The target is a 4Fe4S-binding SPASM domain-containing protein from Paenibacillus.

Target sequence: MREVRHINLSDPDGQVYCCLRNRVVKLDDEQKQAFCSGCRMYAGEASGKGVECVWEDLRPVSDPHVVRDPYAELTSNQKRQIWPTDHLSTCMVFGG

Starting nanobody (VHH), numbered sequentially rather than by an antibody scheme: QVQLVESGGGLVQAGGSLRLSCAASGFTVRKYDMHWYRQAPGKEREWVAAITSKSGRTHYADSVKGRFTISRDNAKNTVYLQMNSLKPEDTAVYYCNVEKRESYYEFVDYWGQGTQVTVSA

In silico complex, binder last:
């Protein structure tokens, strides 16, 4: 199976595609603390312009796969199934 | 208390149009990214459209691009989905959605009860 390095660049509104949550999110401190920090797919910042995430992508995409439009990525990947509990650290404590 | 109430659904023939409304209370729609989703029977809920809080930019799923238009009226605290050139494939329950941060680490999705859109051949 093929793991791909996804370079998820922030759009003009500071948004990225988040595979863990399967949605477009603002890449702010809250997203980073609540989800990215405990995510096993997280592979670092994209030179301060987004996040790099490694996950198995069955689409015919390049490696690395550069995502410039998070909504286009959401649309092309809308029906994948990734469950947050399968990819978050078991030691992660969620607020609320 | 956050509440989203969708309306404007109904039965329409293919090629027809409908305008959905999402009346929001308990928050200001201008301050949040607002979304429309839909769910057909036996299928996963899928994202349809978004309007961003920061810039007001609009975004659409490929299946509806050019036919649907999301908009908002900040004075009425309401989000709309104008649906043109409807196809039987558009038959679904349509949901309005907002994600809000309710506490330091708590993110909560709010959904309306949905409005049924049925497009006959």
């Amino acid at each position: 199976m093929r793991e791909v390095r996804h370079i998820n660049l922030s759009d003009p509104d500071g948004q990225v595609y988040c595979c863990l949550r399967n949605r477009v999110v603002k890449l702010d401190d809250e997203q980073k603390q609540a989800f990215c920090s405990g995510c096993r797919m997280y592979a670092g910042e994209a030179s301060g312009k987004g996040v790099e995430c490694v996950w198995e992508d069955l689409r015919p995409v390049s490696d690395p796969h550069v995502v410039r439009d998070p909504y286009a990525e959401l649309t092309s990947n809308q029906k994948r199934q990734i469950w947050p509990t399968d990819h978050l650290s078991t030691c992660m404590v969620f607020g609320g | 208390q956050v509440q989203l109430v969708e309306s404007g659904g109904g039965l329409v023939q293919a090629g027809g149009s409908l305008r959905l409304s999402c009346a929001a209370s308990g928050f200001t729609v201008r301050k949040y990214d607002m979304h429309w989703y839909r769910q057909a029977p036996g299928k996963e809920r899928e994202w349809v459209a978004a309007i961003t809080s920061k810039s007001g930019r609009t975004h659409y799923a490929d299946s509806v691009k050019g036919r649907f238009t999301i908009s908002r009226d900040n004075a009425k605290n309401t989000v709309y989905l104008q649906m043109n050139s409807l196809k039987p494939e558009d038959t679904a329950v349509y949901y309005c959605n907002v994600e809000k941060r309710e506490s330091y680490y708590e993110f909560v999705d709010y959904w309306g009860q949905g409005t049924q859109v049925t497009v006959s051949a």

All structures and binding effects here are computed predictions, not laboratory measurements.

## Variant 1: position 52

Variant p.Thr52Lys has lower predicted target affinity than the parent sequence, meaning the best design so far. Thr52, in the binder's CDR2 loop, only grazes target Asp13, Gln15 and Tyr71. Lysine could in principle pair with the aspartate, but no reliable bound structure emerges, perhaps because it is too long for this spot. Threonine stays.

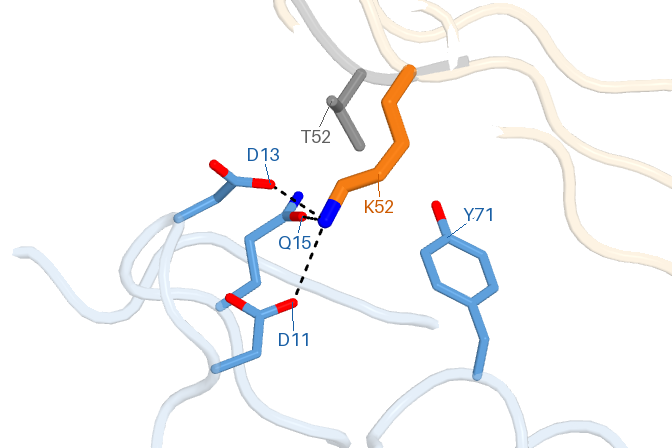
Mutation p.Thr52Lys, with the old side chain gray, the new one orange, and target Asp13, Gln15 and Tyr71 blue. In every panel, a dashed line is a polar contact in that particular model; the description keeps to bonds found in a majority of the models.

## Variant 2: positions 33, 57 and 109

The triple mutation p.Asp33Ser + p.Arg57Ser + p.Asp109Leu in the binder is predicted to weaken binding. In the parent, these residues form salt bridges with target Lys26, Asp13 and Arg23, respectively. The new contacts are uncertain, but neutral side chains cannot keep those charge pairs, and their combined loss is a plausible cause. The variant is dropped.

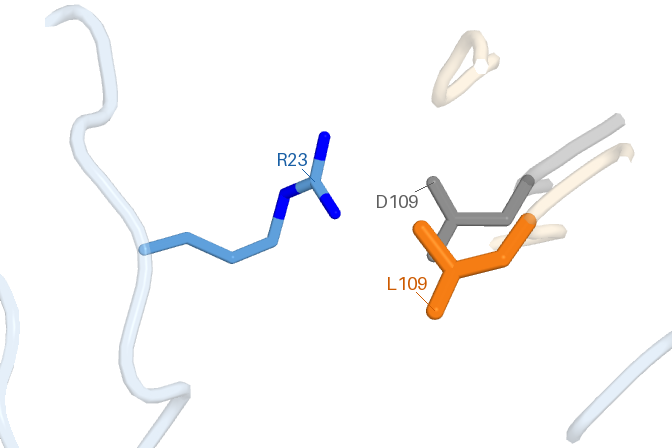
Mutation p.Asp109Leu beside target Arg23.

## Variant 3: positions 50, 53 and 107

The predicted binding outcome for p.Ala50Met + p.Ser53Leu + p.Phe107Ser, compared with the parent sequence, is a large loss. Binder Ala50 rests against target Tyr71, Ser53 brushes target Lys26, and Phe107 in CDR3 covers Glu30, Ala34 and Phe35 on a target helix. The variant cannot be placed reliably. Methionine may crowd the tyrosine while serine gives up hydrophobic packing, but these effects cannot be separated.

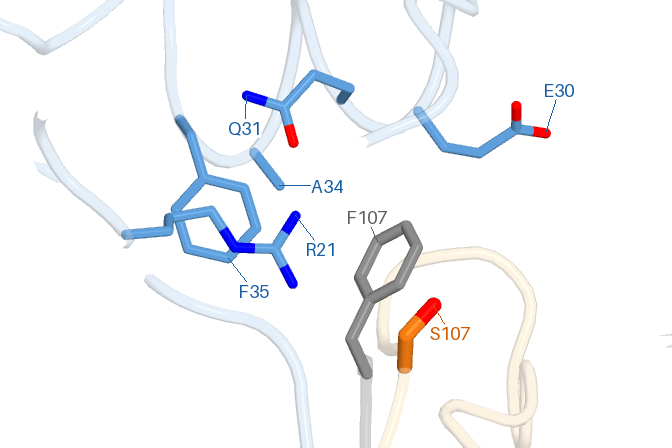
Mutation p.Phe107Ser, overlaid on the parent's pose, with target Glu30, Ala34 and Phe35.

## Variant 4: positions 55, 57 and 99

Variant p.Ser55Asp + p.Arg57Pro + p.Glu99Tyr has far lower predicted affinity than the parent. Binder Ser55 and Arg57 hold target Asp13 through a hydrogen bond and a salt bridge, while binder Glu99 pairs with target Arg21 and Arg23. No convincing complex forms in the model. A likely reason is that the mutations remove complementary charges from both patches and put an acid near another acid.

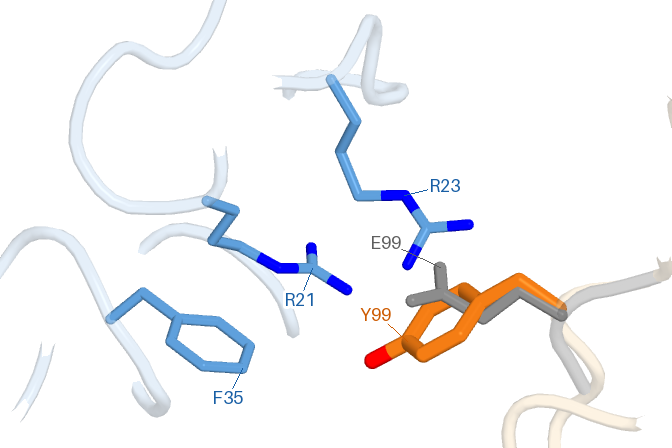
Mutation p.Glu99Tyr, overlaid on the parent's pose, with target Arg21, Arg23 and Phe35.

## Variant 5: positions 52, 105 and 109

The combination p.Thr52Asn + p.Tyr105Pro + p.Asp109Leu is predicted to strengthen binding. Asn52 sits against target Asp13, which threonine only grazes, and Pro105, like tyrosine, makes little contact. Leu109 trades a salt bridge with target Arg23 for packing against it. Binder Tyr37 and Asn97 gain hydrogen bonds to that arginine, while binder Asp33 loses its bridge to target Lys26.

Arginine offers a packing surface as well as a charge, so its new surroundings may repay the lost bridges, although no single mutation can be credited. This variant becomes the parent sequence.

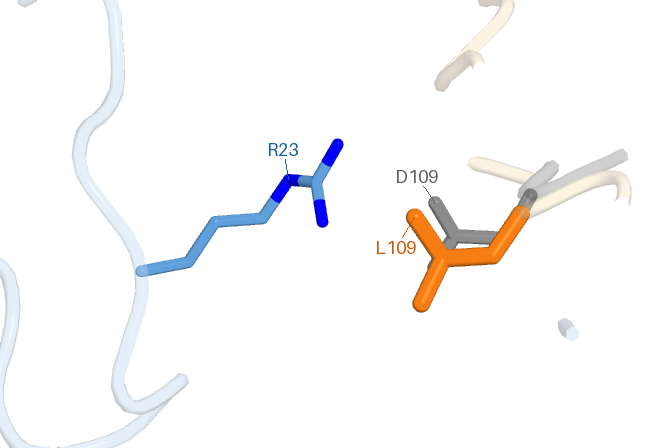
Mutation p.Asp109Leu with target Arg23.

## Variant 6: positions 57, 101 and 108

The computed outcome for p.Arg57Tyr + p.Arg101Ala + p.Val108Ala, against the new parent, is a large loss. Binder Arg57 and Arg101 lie against target Asp13 and Glu30, respectively, and form salt bridges with them. Binder Val108 has no lasting contact. The variant's geometry is unresolved, but removing both positive partners of these acids is a reasonable explanation.

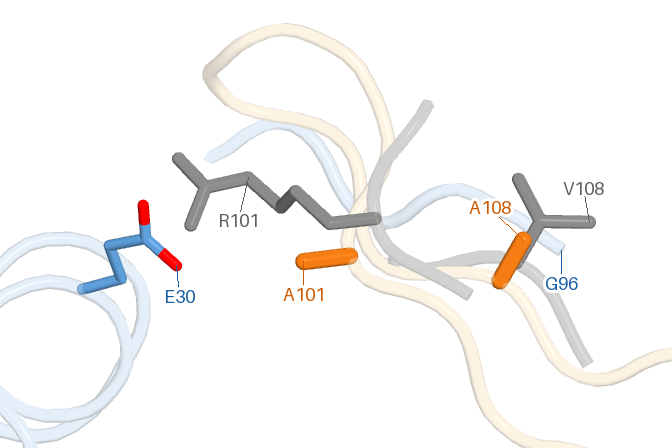
Mutations p.Arg101Ala + p.Val108Ala, overlaid on the parent's pose, with target Glu30 and Gly96.

## Variant 7: positions 57, 99 and 107

Variant p.Arg57Phe + p.Glu99Gln + p.Phe107Val has far lower modelled affinity than the parent. It removes the charges that pair with target Asp13, Arg21 and Arg23, and shrinks the side chain lying on target Glu30 and Phe35. Glutamine keeps roughly the shape of glutamate but cannot form a salt bridge. With no dependable structure, any of the mutations could be responsible.

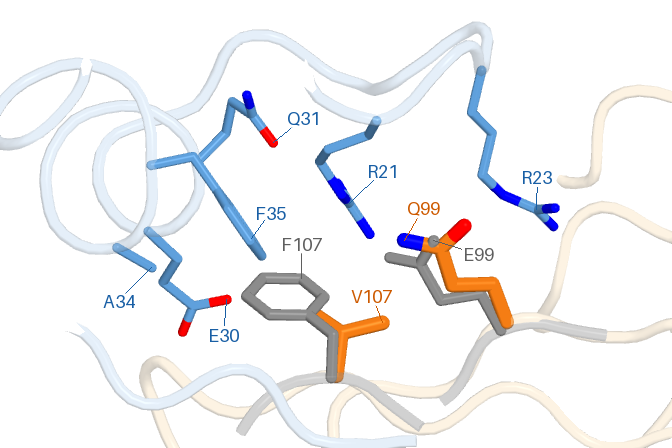
Mutations p.Glu99Gln + p.Phe107Val, overlaid on the parent's pose, with target Arg21, Arg23, Glu30 and Phe35.

## Variant 8: positions 32, 52 and 108

The combination p.Tyr32Asn + p.Asn52Thr + p.Val108Thr leaves predicted binding about as it is. Binder positions 32 and 108 make no steady contact before or after. Thr52 keeps the packing against target Asp13 and adds a hydrogen bond. Elsewhere, binder Arg101 lets go of target Glu30, and binder Tyr104 loses its hydrogen bond to target Gln33. These changes may offset one another, and the parent is retained.

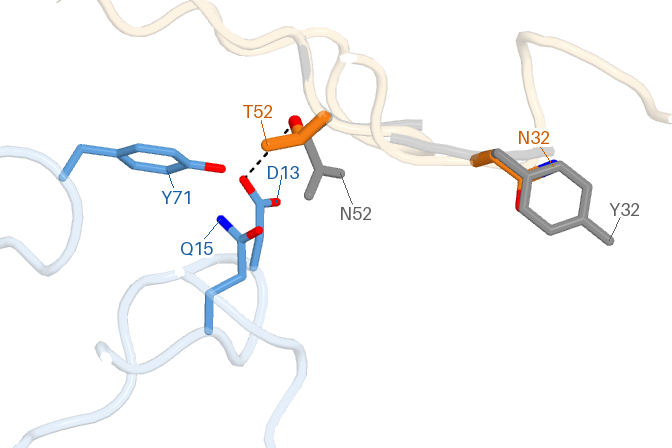
Mutations p.Tyr32Asn + p.Asn52Thr with target Asp13, Gln15 and Tyr71.

## Variant 9: positions 52, 57 and 105

The predicted outcome for p.Asn52Thr + p.Arg57Ser + p.Pro105Tyr, relative to the parent, is a large loss. In the parent, Asn52 and Arg57 both engage target Asp13, while Pro105 just reaches target Ala34. The new contacts cannot be determined. Since Thr52 is tolerated in variant 8 and Tyr105 occurs in the starting design, suspicion falls on the lost Arg57 salt bridge, though it is not tested alone.

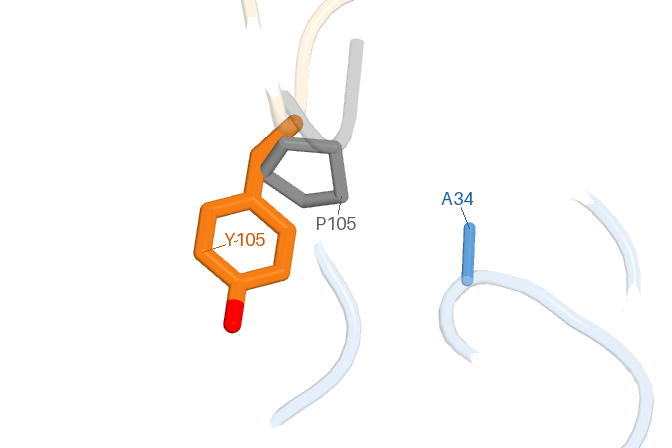
Mutation p.Pro105Tyr, overlaid on the parent's pose, with target Ala34.

## Variant 10: position 109

Variant p.Leu109Phe has lower predicted affinity than the parent sequence. Both side chains lie against target Arg23, but with phenylalanine, binder Tyr104 loses its hydrogen bond to target Gln33. The larger, rigid ring may fit less comfortably and shift CDR3, although the contacts do not settle the cause. Leucine stays.

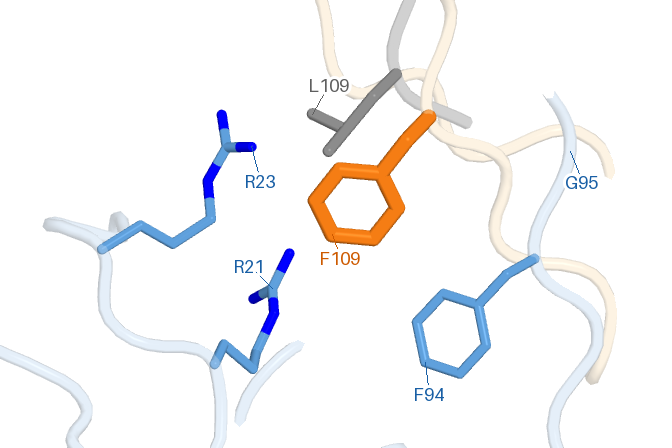
Mutation p.Leu109Phe with target Arg21, Arg23, Phe94 and Gly95.

## Variant 11: position 55

The CDR2 mutation p.Ser55Lys is predicted to weaken binding. Serine hydrogen-bonds to target Asp13, whereas lysine finds no stable partner. Binder Asn52 and Arg57 also stop packing against that aspartate, although Asn52 gains a hydrogen bond to target Tyr71. A short, well-placed hydroxyl seems to serve better here than a long, flexible side chain, even one of complementary charge.

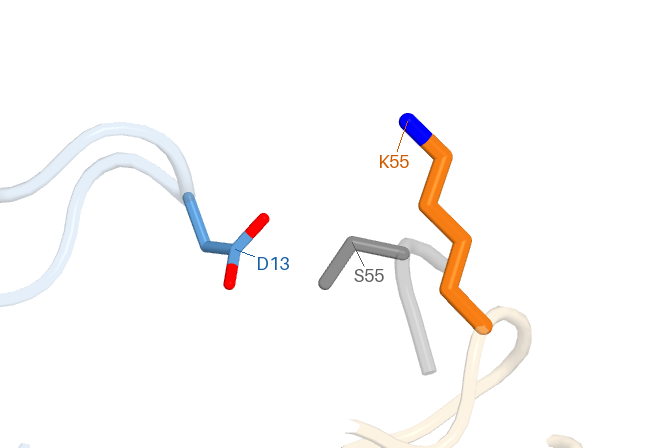
Mutation p.Ser55Lys with target Asp13.

## Variant 12: position 33

The modelled binding outcome for p.Asp33Arg, against the parent, is a large loss. Asp33, in the binder's CDR1, now only skims target Gln15, so its direct contacts do not explain the size of the effect. The variant has no reliable placement. Arginine may be too bulky, or may be repelled by nearby target Lys26.

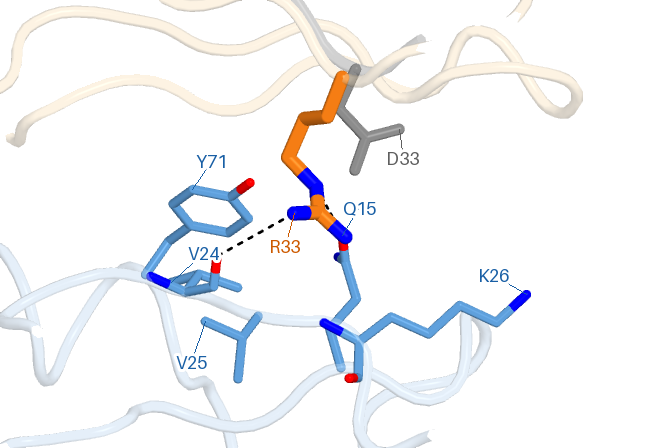
Mutation p.Asp33Arg with target Gln15, Lys26 and Tyr71.

## Variant 13: position 33 again

Variant p.Asp33Lys has far lower predicted affinity than the parent. Again, a light contact with target Gln15 gives way to an unresolved complex. Lysine and arginine are both long and positive, so the two results suggest that length, charge or both are unwelcome here. Aspartate stays.

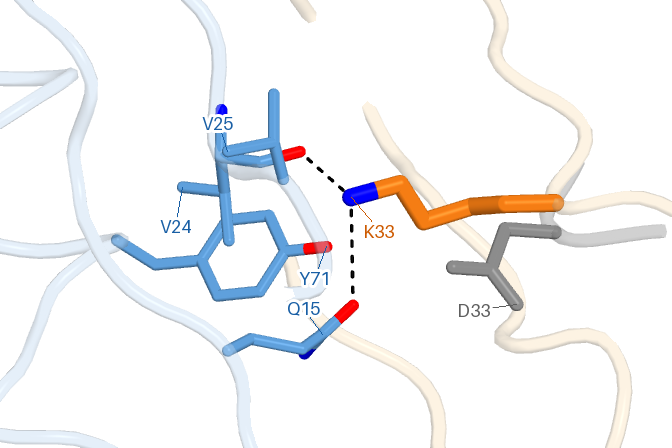
Mutation p.Asp33Lys with target Gln15, Val24, Val25 and Tyr71.

## Variant 14: position 98

The CDR3 mutation p.Val98Pro is expected to weaken binding greatly. Valine makes only marginal contact with target Arg23, and the proline variant yields no trustworthy complex. Proline restricts the backbone and lacks an amide hydrogen, so it may displace its binder neighbours Asn97 and Glu99, both of which engage that arginine.

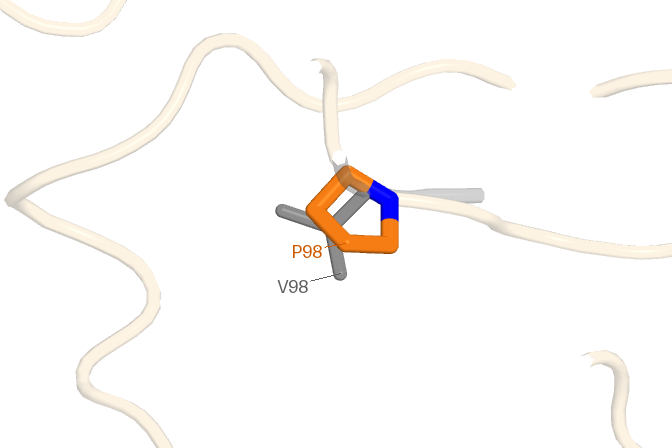
Mutation p.Val98Pro, with no target residue near enough to be drawn.

## Variant 15: positions 35, 101 and 107

The predicted outcome for p.His35Arg + p.Arg101Gln + p.Phe107Trp, compared with the parent, is a large loss. Binder His35 lightly touches target Arg23 and Tyr71, so arginine there could bring like charges together. Gln101 cannot keep the salt bridge to target Glu30, and Trp107 may be too large for phenylalanine's place on target Glu30 and Phe35. Without a clear bound structure, all three remain possibilities.

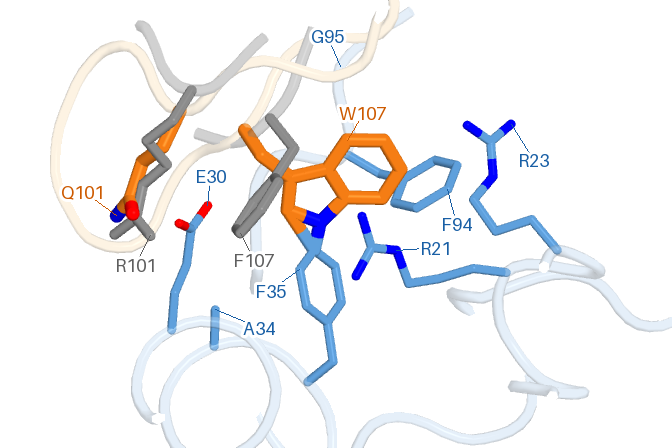
Mutations p.Arg101Gln + p.Phe107Trp with target Arg23, Glu30, Ala34 and Phe35.

## Variant 16: positions 57, 59 and 98

Variant p.Arg57Asn + p.His59Pro + p.Val98Gln has far lower computed affinity than the parent. The original residues respectively pair with target Asp13, lean on target Tyr71 and graze target Arg23. Their replacements cannot be positioned with confidence. Losing the charge and the histidine ring could loosen the grip of CDR2, and proline may also distort its backbone.

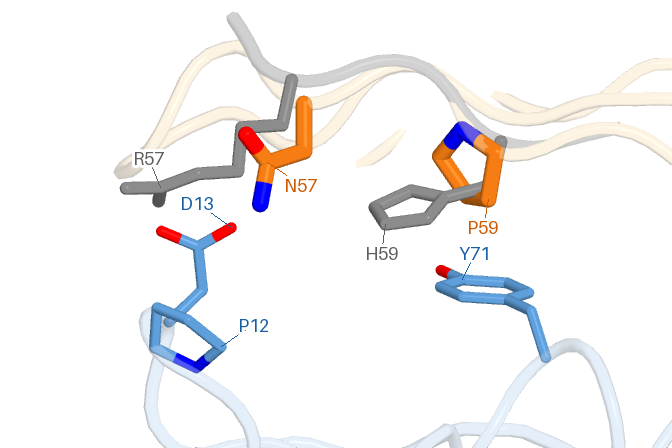
Mutations p.Arg57Asn + p.His59Pro, overlaid on the parent's pose, with target Pro12, Asp13 and Tyr71.

## Variant 17: positions 35, 99 and 106

The combination p.His35Tyr + p.Glu99Asp + p.Glu106Tyr is predicted to weaken binding sharply. In the parent, His35 makes only light contact, Glu106 has no steady partner, and Glu99 bridges target Arg21 and Arg23. The variant's binding mode is uncertain. Aspartate keeps the charge but is one methylene shorter and may not reach, while tyrosine at binder position 35 may crowd the interface.

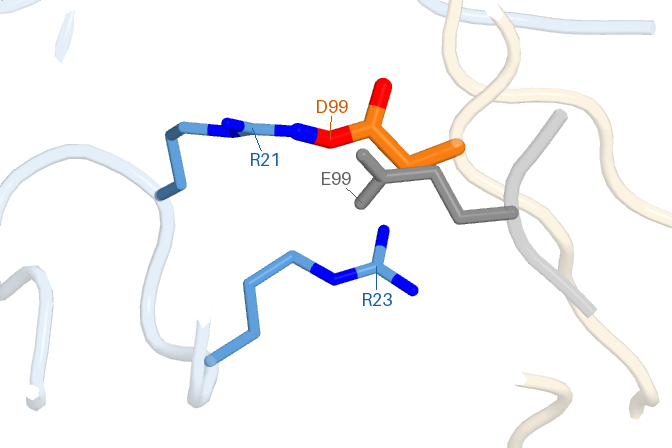
Mutation p.Glu99Asp with target Arg21 and Arg23.

## Variant 18: position 104

The predicted binding outcome for p.Tyr104Phe, against the parent, is a gain. Tyrosine touches target Gln33 and hydrogen-bonds to it. Phenylalanine gives up that bond but packs against both Gln33 and Ala34 of the target helix, which suggests that a plain hydrophobic ring sits better there. The gain comes even though binder Glu99 loses its salt bridge to target Arg23. This variant becomes the parent sequence.

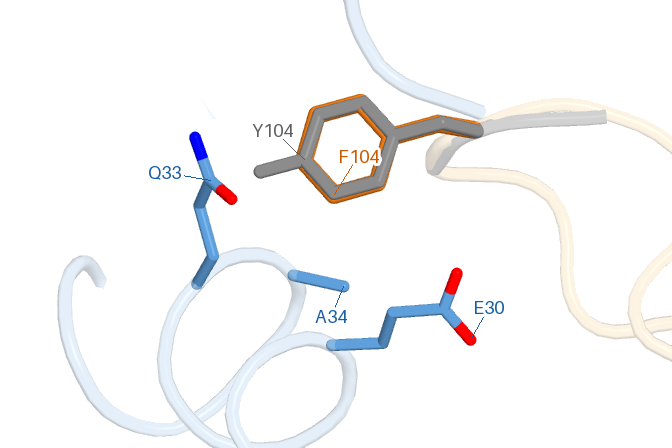
Mutation p.Tyr104Phe with target Glu30, Gln33 and Ala34.

## Variant 19: positions 32, 100 and 107

Variant p.Tyr32Asn + p.Lys100Arg + p.Phe107Leu has higher predicted affinity than the new parent. Binder positions 32 and 100 have no lasting target contact in either form. Leu107 keeps phenylalanine's contacts with target Glu30 and Phe35 and exchanges Ala34 for Gln31. Binder Phe104 gains packing against target Asp29, as does Pro105 against target Gln33, and binder Lys54 no longer lies near the like-charged target Lys26.

In exchange, binder Arg57 loses its packing against target Asp13, and binder Arg101 its salt bridge with target Glu30. CDR3 may fit the helix better overall, but the credit cannot be divided among the mutations. All three are kept.

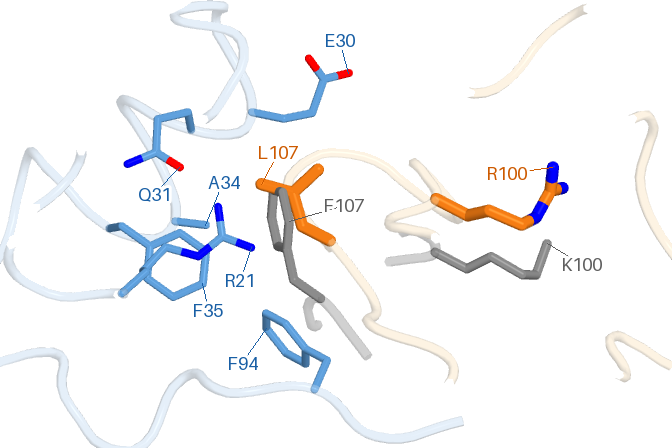
Mutations p.Lys100Arg + p.Phe107Leu with target Glu30, Gln31, Ala34 and Phe35.

## The final design

Variant 19 is the best overall: QVQLVESGGGLVQAGGSLRLSCAASGFTVRKNDMHWYRQAPGKEREWVAAINSKSGRTHYADSVKGRFTISRDNAKNTVYLQMNSLKPEDTAVYYCNVERRESFPELVLYWGQGTQVTVSA

It carries p.Tyr32Asn + p.Thr52Asn + p.Lys100Arg + p.Tyr104Phe + p.Tyr105Pro + p.Phe107Leu + p.Asp109Leu. Its predicted binding is far better than that of the starting design, with moderate confidence in the modelled interface.

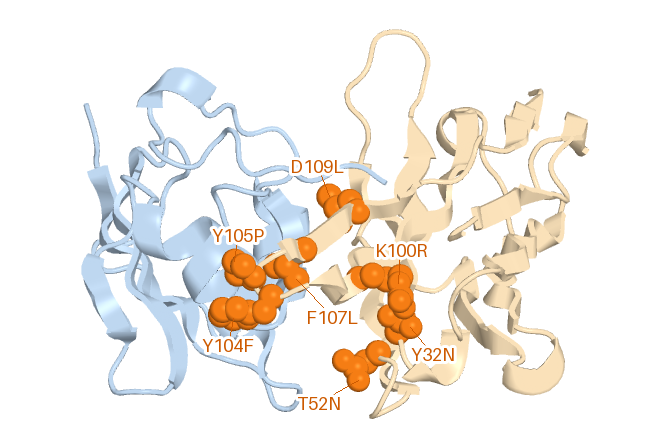
The final complex, with the target pale blue, the binder pale orange and the side chains that differ from the start as orange spheres.

## What this target wants from a binder

At target Asp13, the predictions favor short polar residues at binder positions 52 and 55 and a salt bridge from Arg57. Every variant replacing Arg57 fares worse, though always alongside other mutations. At target Arg21 they favor binder Glu99, and around target Arg23, hydrogen bonds from binder Tyr37 and Asn97, with leucine preferred over phenylalanine at 109.

Along target Asp29 to Phe35, they favor hydrophobic packing by binder Phe104, Pro105 and Leu107, with Arg101 reaching target Asp28. Binder Trp47, Ala50 and His59 cover target Tyr71 in both the starting and final designs, although none is tested alone.

The predictions argue against lysine at binder positions 52 and 55, long positive side chains at 33, proline at 98, and stripping several salt bridges at once.